The target was the bacterial twitching motility protein PilT, or possibly a single domain of it, and the binder was an 80-residue minibinder.

Target sequence: MKLLLDTHAFLWWITGSEHLSEPARAAIADGANEVYFSAASGWELAIKASLGRVVLPDALEEFMSEQLATNGFDVLPIHLRHALGVRGLPDLHRDPFDRILIAQAIAEGMSLVSGDPRITQYRADVLW

Starting binder sequence: MSKIEKIKKRIEKLFFELLENGKSLTNAKFIAGLLVGYDESMSKDSKPYSEEEKEELRNFSRNLNYKYLEFKKRKKEEEQ

Co-folded model of the target and the binder:
């Protein structure tokens, strides 16, 4: 299975948080699955990591590279078809980062790992 | 309690949980800061931090280094 992590699922995985559901944890841990981290989540963290000024900004890139390599996560770039695909999504909620992740999951045939109940209203396959 | 004090307490709690789980000082600080910072950015009342708030958070991060040293000392004593 191809899994696309939402930003919270990624953070909960690397912290070992119990907020990550057991089905999501099992799926991410299963070596038969390909786990993807979107460039959109990287962009979201870069913008929203205002506490990253507690930890220097250049440490974010090095840390992310280390975490992706350690966990065997592939990076999913944003392609133009992903960005334009957002136009076809119903207006069910407004978070542009969630909307691009949903568009990517649909376009690439990935299961989106997300605990956000608002995402289940889209046509994306959601695992939680 | 102020928003910044709540943030600090939450980061500190997660920081020590990560240390107990074997994370390094650097990773524990960065992961705790990322997760708590991300959660706070998603709140309806999220605002950019003032320069004073940023300086307070930098001081807090430096203080975590000293708390790490006390954590390491305590763990060494527990092994004896």
């Amino acid at each position: 299975m191809k899994l696309l992590l939402d930003t919270h699922a990624f953070l909960w995985w690397i912290t070992g948080s119990e907020h990550l559901s057991e089905p999501a944890r099992a799926a991410i841990a299963d070596g038969a699955n390909e786990v993807y981290f979107s460039a959109a989540s990287g962009w979201e963290l870069a913008i929203k990591a205002s506490l990253g000024r507690v930890v220097l900004p250049d440490a974010l890139e090095e840390f992310m590279s280390e975490q992706l390599a350690t966990n065997g996560f592939d990076v999913l770039p944003i392609h133009l078809r992903h960005a334009l695909g957002v136009r076809g999504l119903p207006d069910l909620h407004r978070d542009p980062f969630d909307r691009i992740l949903i568009a990517q999951a649909i376009a690439e045939g990935m299961s989106l790992v997300s605990g956000d109940p608002r995402i289940t209203q889209y046509r994306a396959d959601v695992l939680w | 309690m102020s928003k910044i004090e709540k943030i600090k307490k939450r980061i500190e709690k997660l920081f020590f949980e990560l240390l107990e789980n074997g994370k390094s000082l650097t990773n524990a600080k960065f992961i705790a800061g990322l997760l708590v910072g991300y959660d706070e950015s998603m709140s309806k009342d999220s605002k950019p931090y003032s320069e004073e708030e940023k300086e307070e958070l930098r001081n807090f991060s430096r203080n975590l280094n000293y708390k790490y040293l006390e954590f390491k000392k305590r763990k060494k004593e527990e092994e004896q």

The starting site combined nonpolar target residues, including L11, W12, I14, L45, L51, L60 and F63, with the polar T7, H8, T15, E44 and K48. The binder met it mainly through helix 2. All structures and effects on binding came from prediction, and none was measured. Each mutant was made from, and compared with, the best design so far, called the parent.

The first mutant was L35H+Y38Q. Binder L35 lay against target L11, W12 and T15, while binder Y38 contacted target T7, H8, L11, E44, L45 and K48 and hydrogen-bonded to E44. Under this mutant, interaction with the target was predicted to be disfavoured. No reliable binding pose emerged. Both edits put more polar side chains in place of well-packed ones, so either could have been responsible.

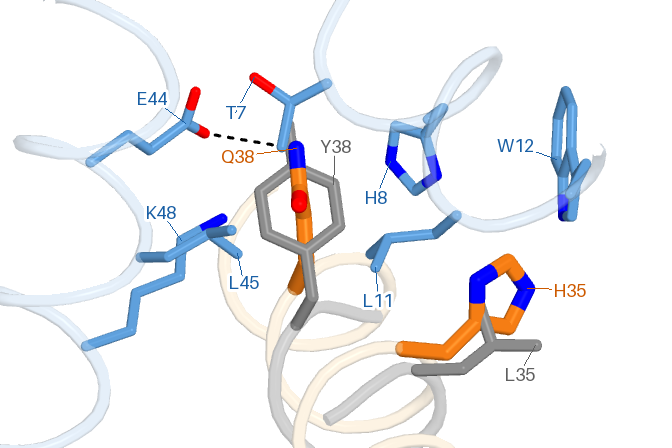
L35H+Y38Q near target T7, H8, L11, W12, E44, L45 and K48, with old side chains in gray, new ones in orange and target residues in blue. Here and below, any dashes link polar atoms that lie close in one sampled model; some don't hold up in repeat predictions, and the text doesn't count them.

M42E replaced a helix 2 methionine that rested on target K48. The edit likely made the binder neither tighter nor looser. The glutamate formed a salt bridge with K48 but also sat near target E44 and D95, so attraction and repulsion may have cancelled.

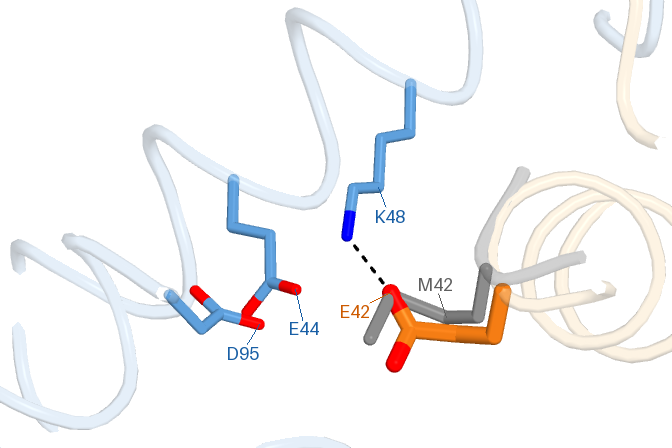
M42E with target E44, K48 and D95.

I31T changed a helix 2 residue that contacted target I14, T15 and F63. It was predicted to be neutral for binding. Threonine kept I14 and F63 but lost T15, and binder L34 gained contact with target L45. A smaller, more polar side chain was apparently tolerated here.

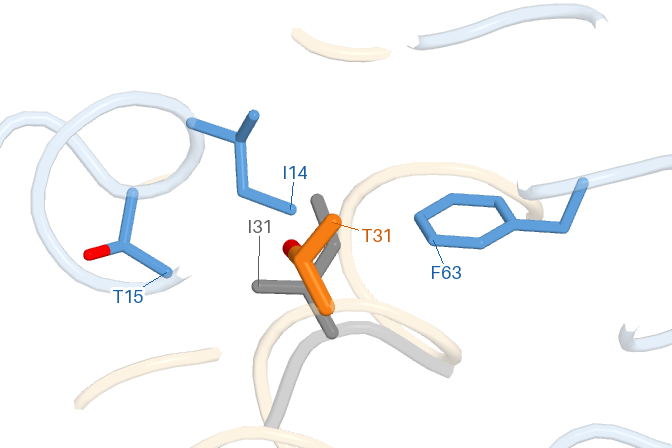
I31T with target I14, T15 and F63.

L18Y+R58K altered a helix 1 leucine lying on target T15 and a helix 3 arginine that grazed target V54. In the model, the pair rendered the binder less sticky toward the target. The complex could not be placed with confidence. Tyrosine may have been too bulky beside T15, but its effect was not separated from that of R58K.

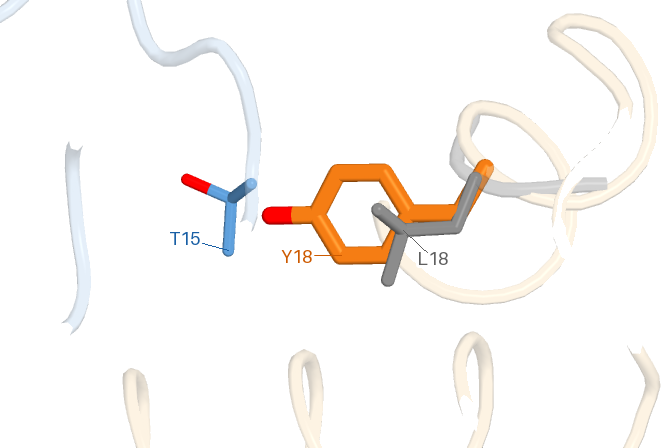
L18Y with target T15.

G33K added a long, charged side chain to helix 2, where glycine only brushed target L51. The predicted interaction was essentially unaffected. Lysine found no lasting partner, perhaps because its charge favoured solvent, although binder L34 again picked up target L45.

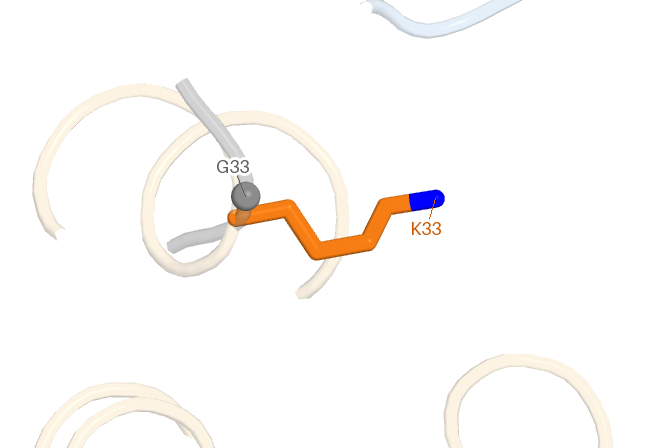
G33K, with no target residue near enough to draw.

S61A changed a helix 3 serine that had no persistent contact with the target. It likely made the binder tighter than the parent, and was carried forward. Alanine made no persistent contact either, so the interface did not explain the gain. Its greater helix propensity may have steadied the binder's fold.

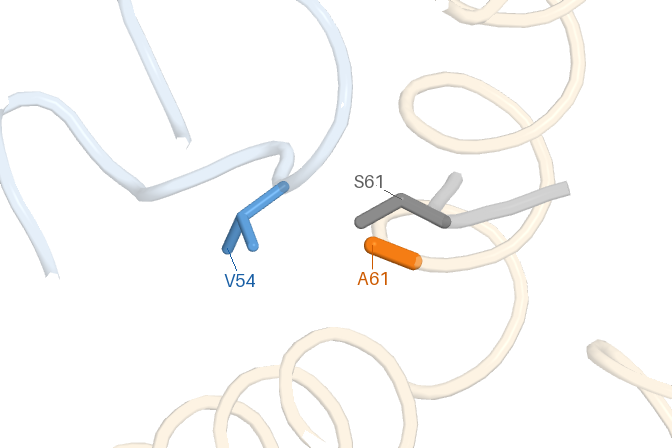
S61A with target V54.

L18A+Y38N shortened the binder leucine on target T15 and the tyrosine that reached from target T7, H8 and L11 to E44, L45 and K48. The pair was predicted to be strongly detrimental to binding. No dependable pose remained. Asparagine probably could not span the surface that tyrosine had covered, though the loss of leucine may also have mattered.

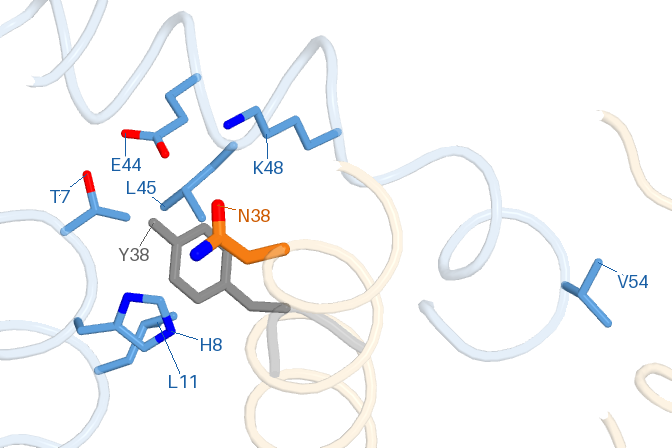
Y38N with target T7, H8, L11, E44, L45, K48 and V54.

L14D+Y38W changed another helix 1 leucine on target T15, together with the same tyrosine and its hydrogen bond to target E44. The edits rendered the modelled binder far less sticky, and its position on the target became uncertain. Tryptophan is larger than tyrosine and lacks its hydroxyl, while aspartate put a charge where leucine had packed. Either could have disrupted the fit.

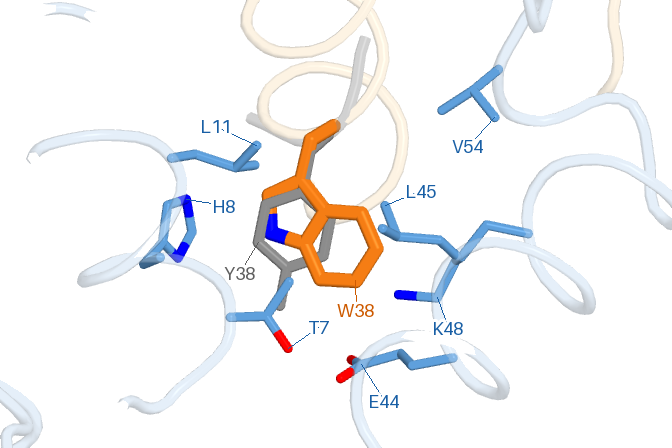
Y38W with target T7, H8, L11, E44, L45, K48 and V54.

G33M returned to the helix 2 glycine, which had no stable target contact in this parent. Under this mutant, the predicted interaction was strongly favoured, and the edit was carried forward. Methionine settled onto target V55, L56 and P57. Binder K29 also gained target P57, binder F30 gained target L56, and binder K23 hydrogen-bonded to the backbone of target I14, while binder S41 lost target R53. Since lysine had brought no benefit here, the gain probably required a nonpolar side chain to cover this hydrophobic loop, rather than length alone.

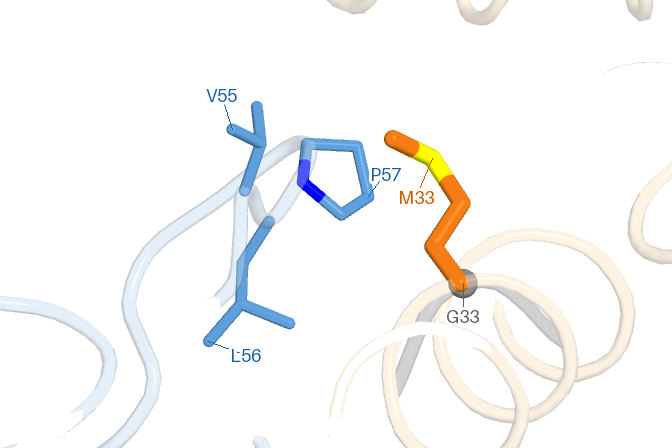
G33M with target V55, L56 and P57.

F16L changed a helix 1 residue that made no sustained contact with the target. It likely left binding neither tighter nor looser. Leucine also stayed clear of the target, consistent with a position outside the interface.

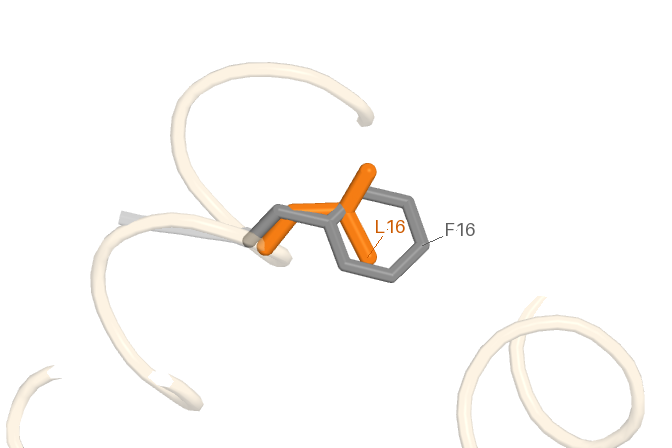
F16L, with no target residue near enough to draw.

L35F+L57R replaced the helix 2 leucine on target L11, W12 and T15 and a helix 3 leucine that now lay on target V55. The combination was predicted to be highly detrimental to binding. Both new residues kept these partners, but binder M33 lost target V55, and the hydrogen bonds from binder D39 to target H8 and binder K23 to target I14 disappeared. The larger ring may have displaced helix 2, or arginine may have unsettled the nonpolar packing around V55.

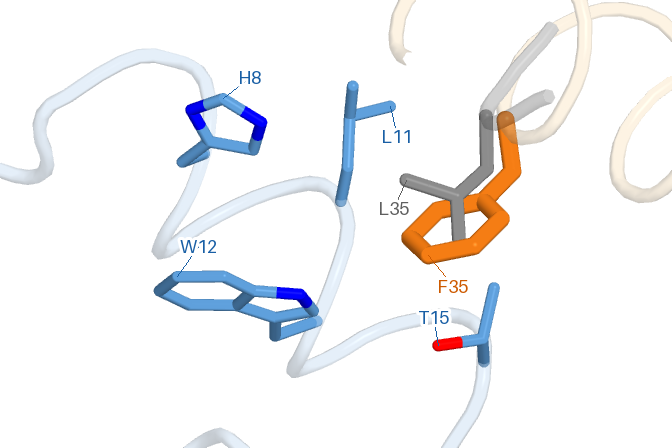
L35F with target H8, L11, W12 and T15.

K8E+I31M reversed a helix 1 charge with no regular target partner and replaced the binder isoleucine on target I14, T15 and F63. The pair rendered the binder stickier in the model, and both edits were carried forward. Glutamate likewise had no partner, methionine kept the contacts of isoleucine, and binder K23 lost its hydrogen bond to target I14. These contacts did not account for the gain. Methionine may have fitted the patch more closely, or glutamate may have acted through the binder's fold or net charge, but neither was tested alone.

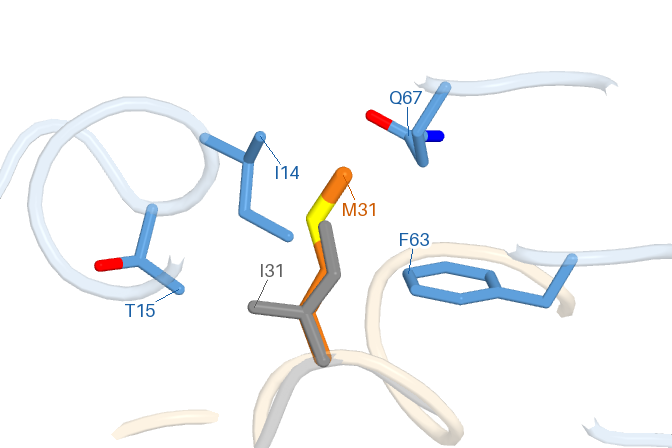
I31M with target I14, T15, F63 and Q67.

S46F changed a binder loop serine that hydrogen-bonded to target R53 through both backbone and side chain. The computed interaction was about the same as the parent's. Phenylalanine lay against R53 instead, so packing may have offset the lost hydrogen bonds.

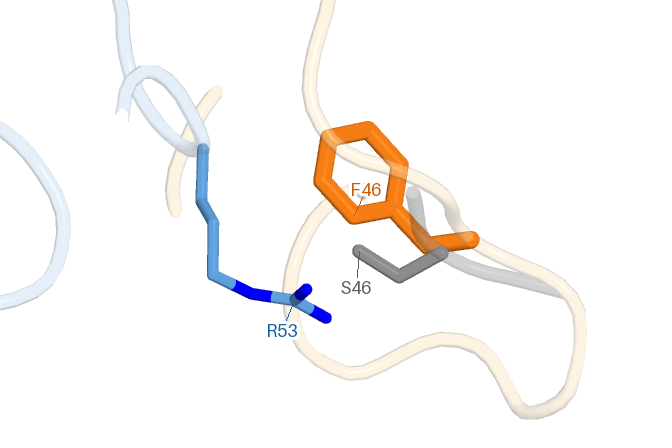
S46F with target R53.

S41D placed a negative charge in helix 2, where serine rested on target K48. It likely made the binder no tighter and no looser. Aspartate contacted target K48 and R53 and formed salt bridges with both, while binder L34 exchanged target F63 for L45. The ion pairs may have done little more than repay the cost of removing water from the charges.

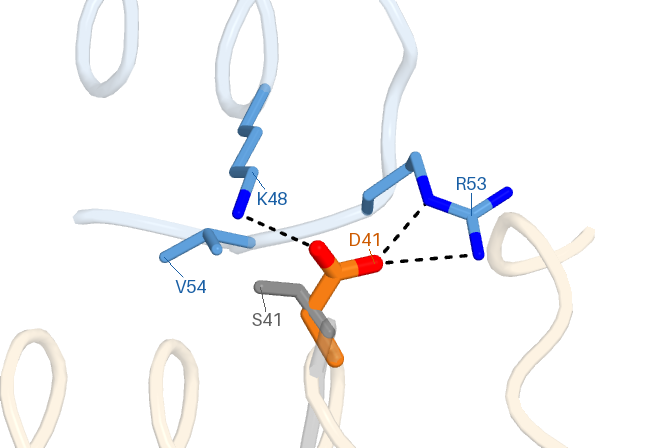
S41D with target K48, R53 and V54.

F16L+S41D combined edits at the binder phenylalanine outside the interface and the serine on target K48. Together they were predicted to be neutral for binding. Leucine remained out of contact, aspartate again paired with target K48 and R53, and binder L34 gained target L45. It kept F63 this time, suggesting that losing that contact had not masked a benefit from S41D.

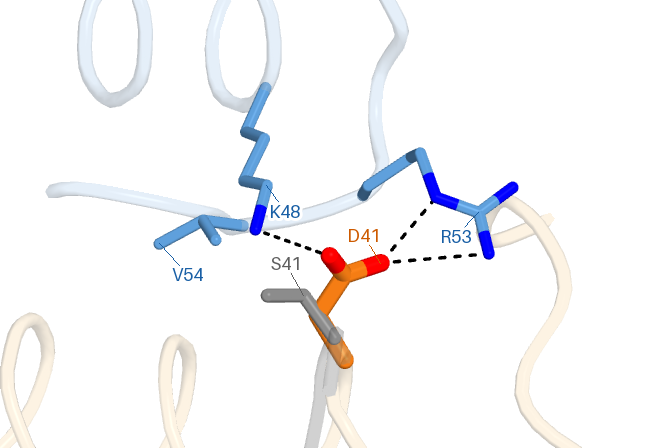
S41D, in the F16L+S41D mutant, with target K48, R53 and V54.

K54R changed a helix 3 lysine that leaned on target V55. The edit left the modelled binder no more or less sticky. Arginine kept the contact, presumably because either side chain offers an aliphatic stem to valine.

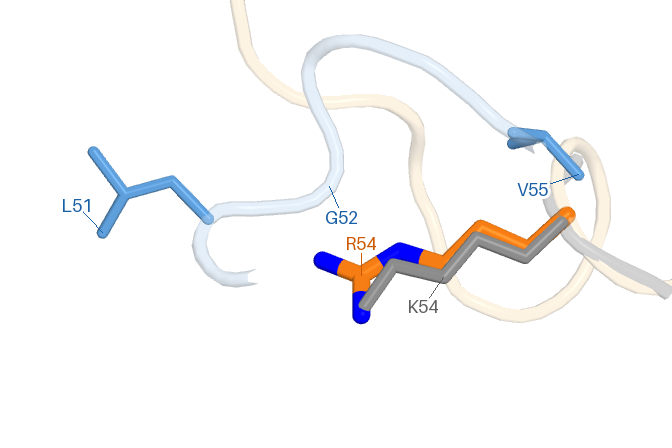
K54R with target L51, G52 and V55.

S41D+S46F replaced the binder serines that rested on target K48 and hydrogen-bonded to target R53, respectively. The predicted interaction was again unaffected. Aspartate bridged to K48 and R53, and phenylalanine lay against R53. However, binder Y38 lost target K48, binder P48 lost target R53, and binder Y49 lost its backbone hydrogen bond to target G52. The new contacts appeared to replace existing ones rather than add to them.

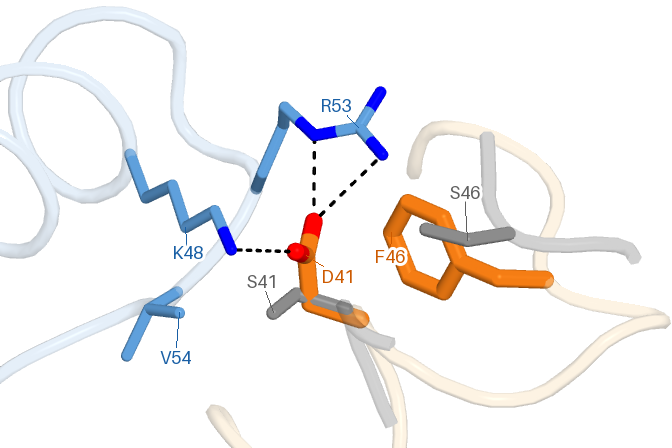
S41D+S46F with target K48, R53 and V54.

The best design overall was K8E+I31M+G33M+S61A. It was predicted to bind far better than the starting design, with a confidently modelled interface.

Final binder sequence: MSKIEKIEKRIEKLFFELLENGKSLTNAKFMAMLLVGYDESMSKDSKPYSEEEKEELRNFARNLNYKYLEFKKRKKEEEQ

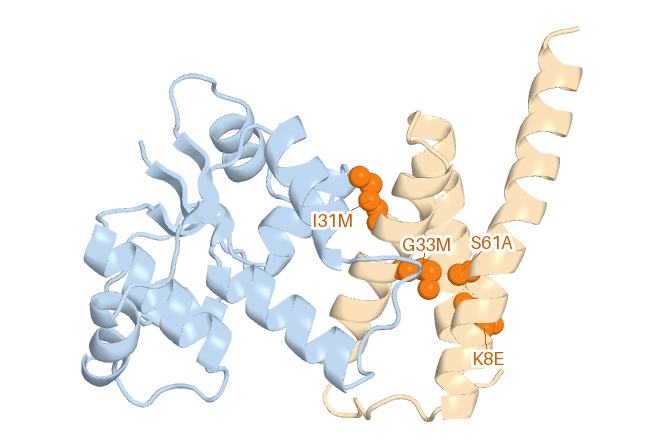
The final complex, with the target in pale blue, the binder in pale orange and side chains that differ from the start as orange spheres.

Taken together, the predictions favoured a largely nonpolar face on binder helix 2. The clearest gain came from methionine at position 33, against the target's V55–P57 loop. Beside it, binder F30, M31 and L34 surrounded target F63, although position 31 also tolerated threonine. Binder L35 lay on target L11, W12 and T15, and binder Y38 and D39 supplied hydrogen bonds to target E44 and H8, respectively. Away from these contacts, the predictions favoured alanine at binder position 61, and glutamate at 8 when paired with M31.

They also favoured keeping tyrosine at binder position 38 and leucine at 14, 18, 35 and 57. Every mutant that altered one of these fared worse, though each carried two edits, so no position was shown to be essential alone. Shrinking, enlarging or charging these side chains therefore appeared best avoided. Added salt bridges to target K48 and R53 brought no predicted gain, and the models instead favoured covering the target's hydrophobic surface while preserving the existing fit.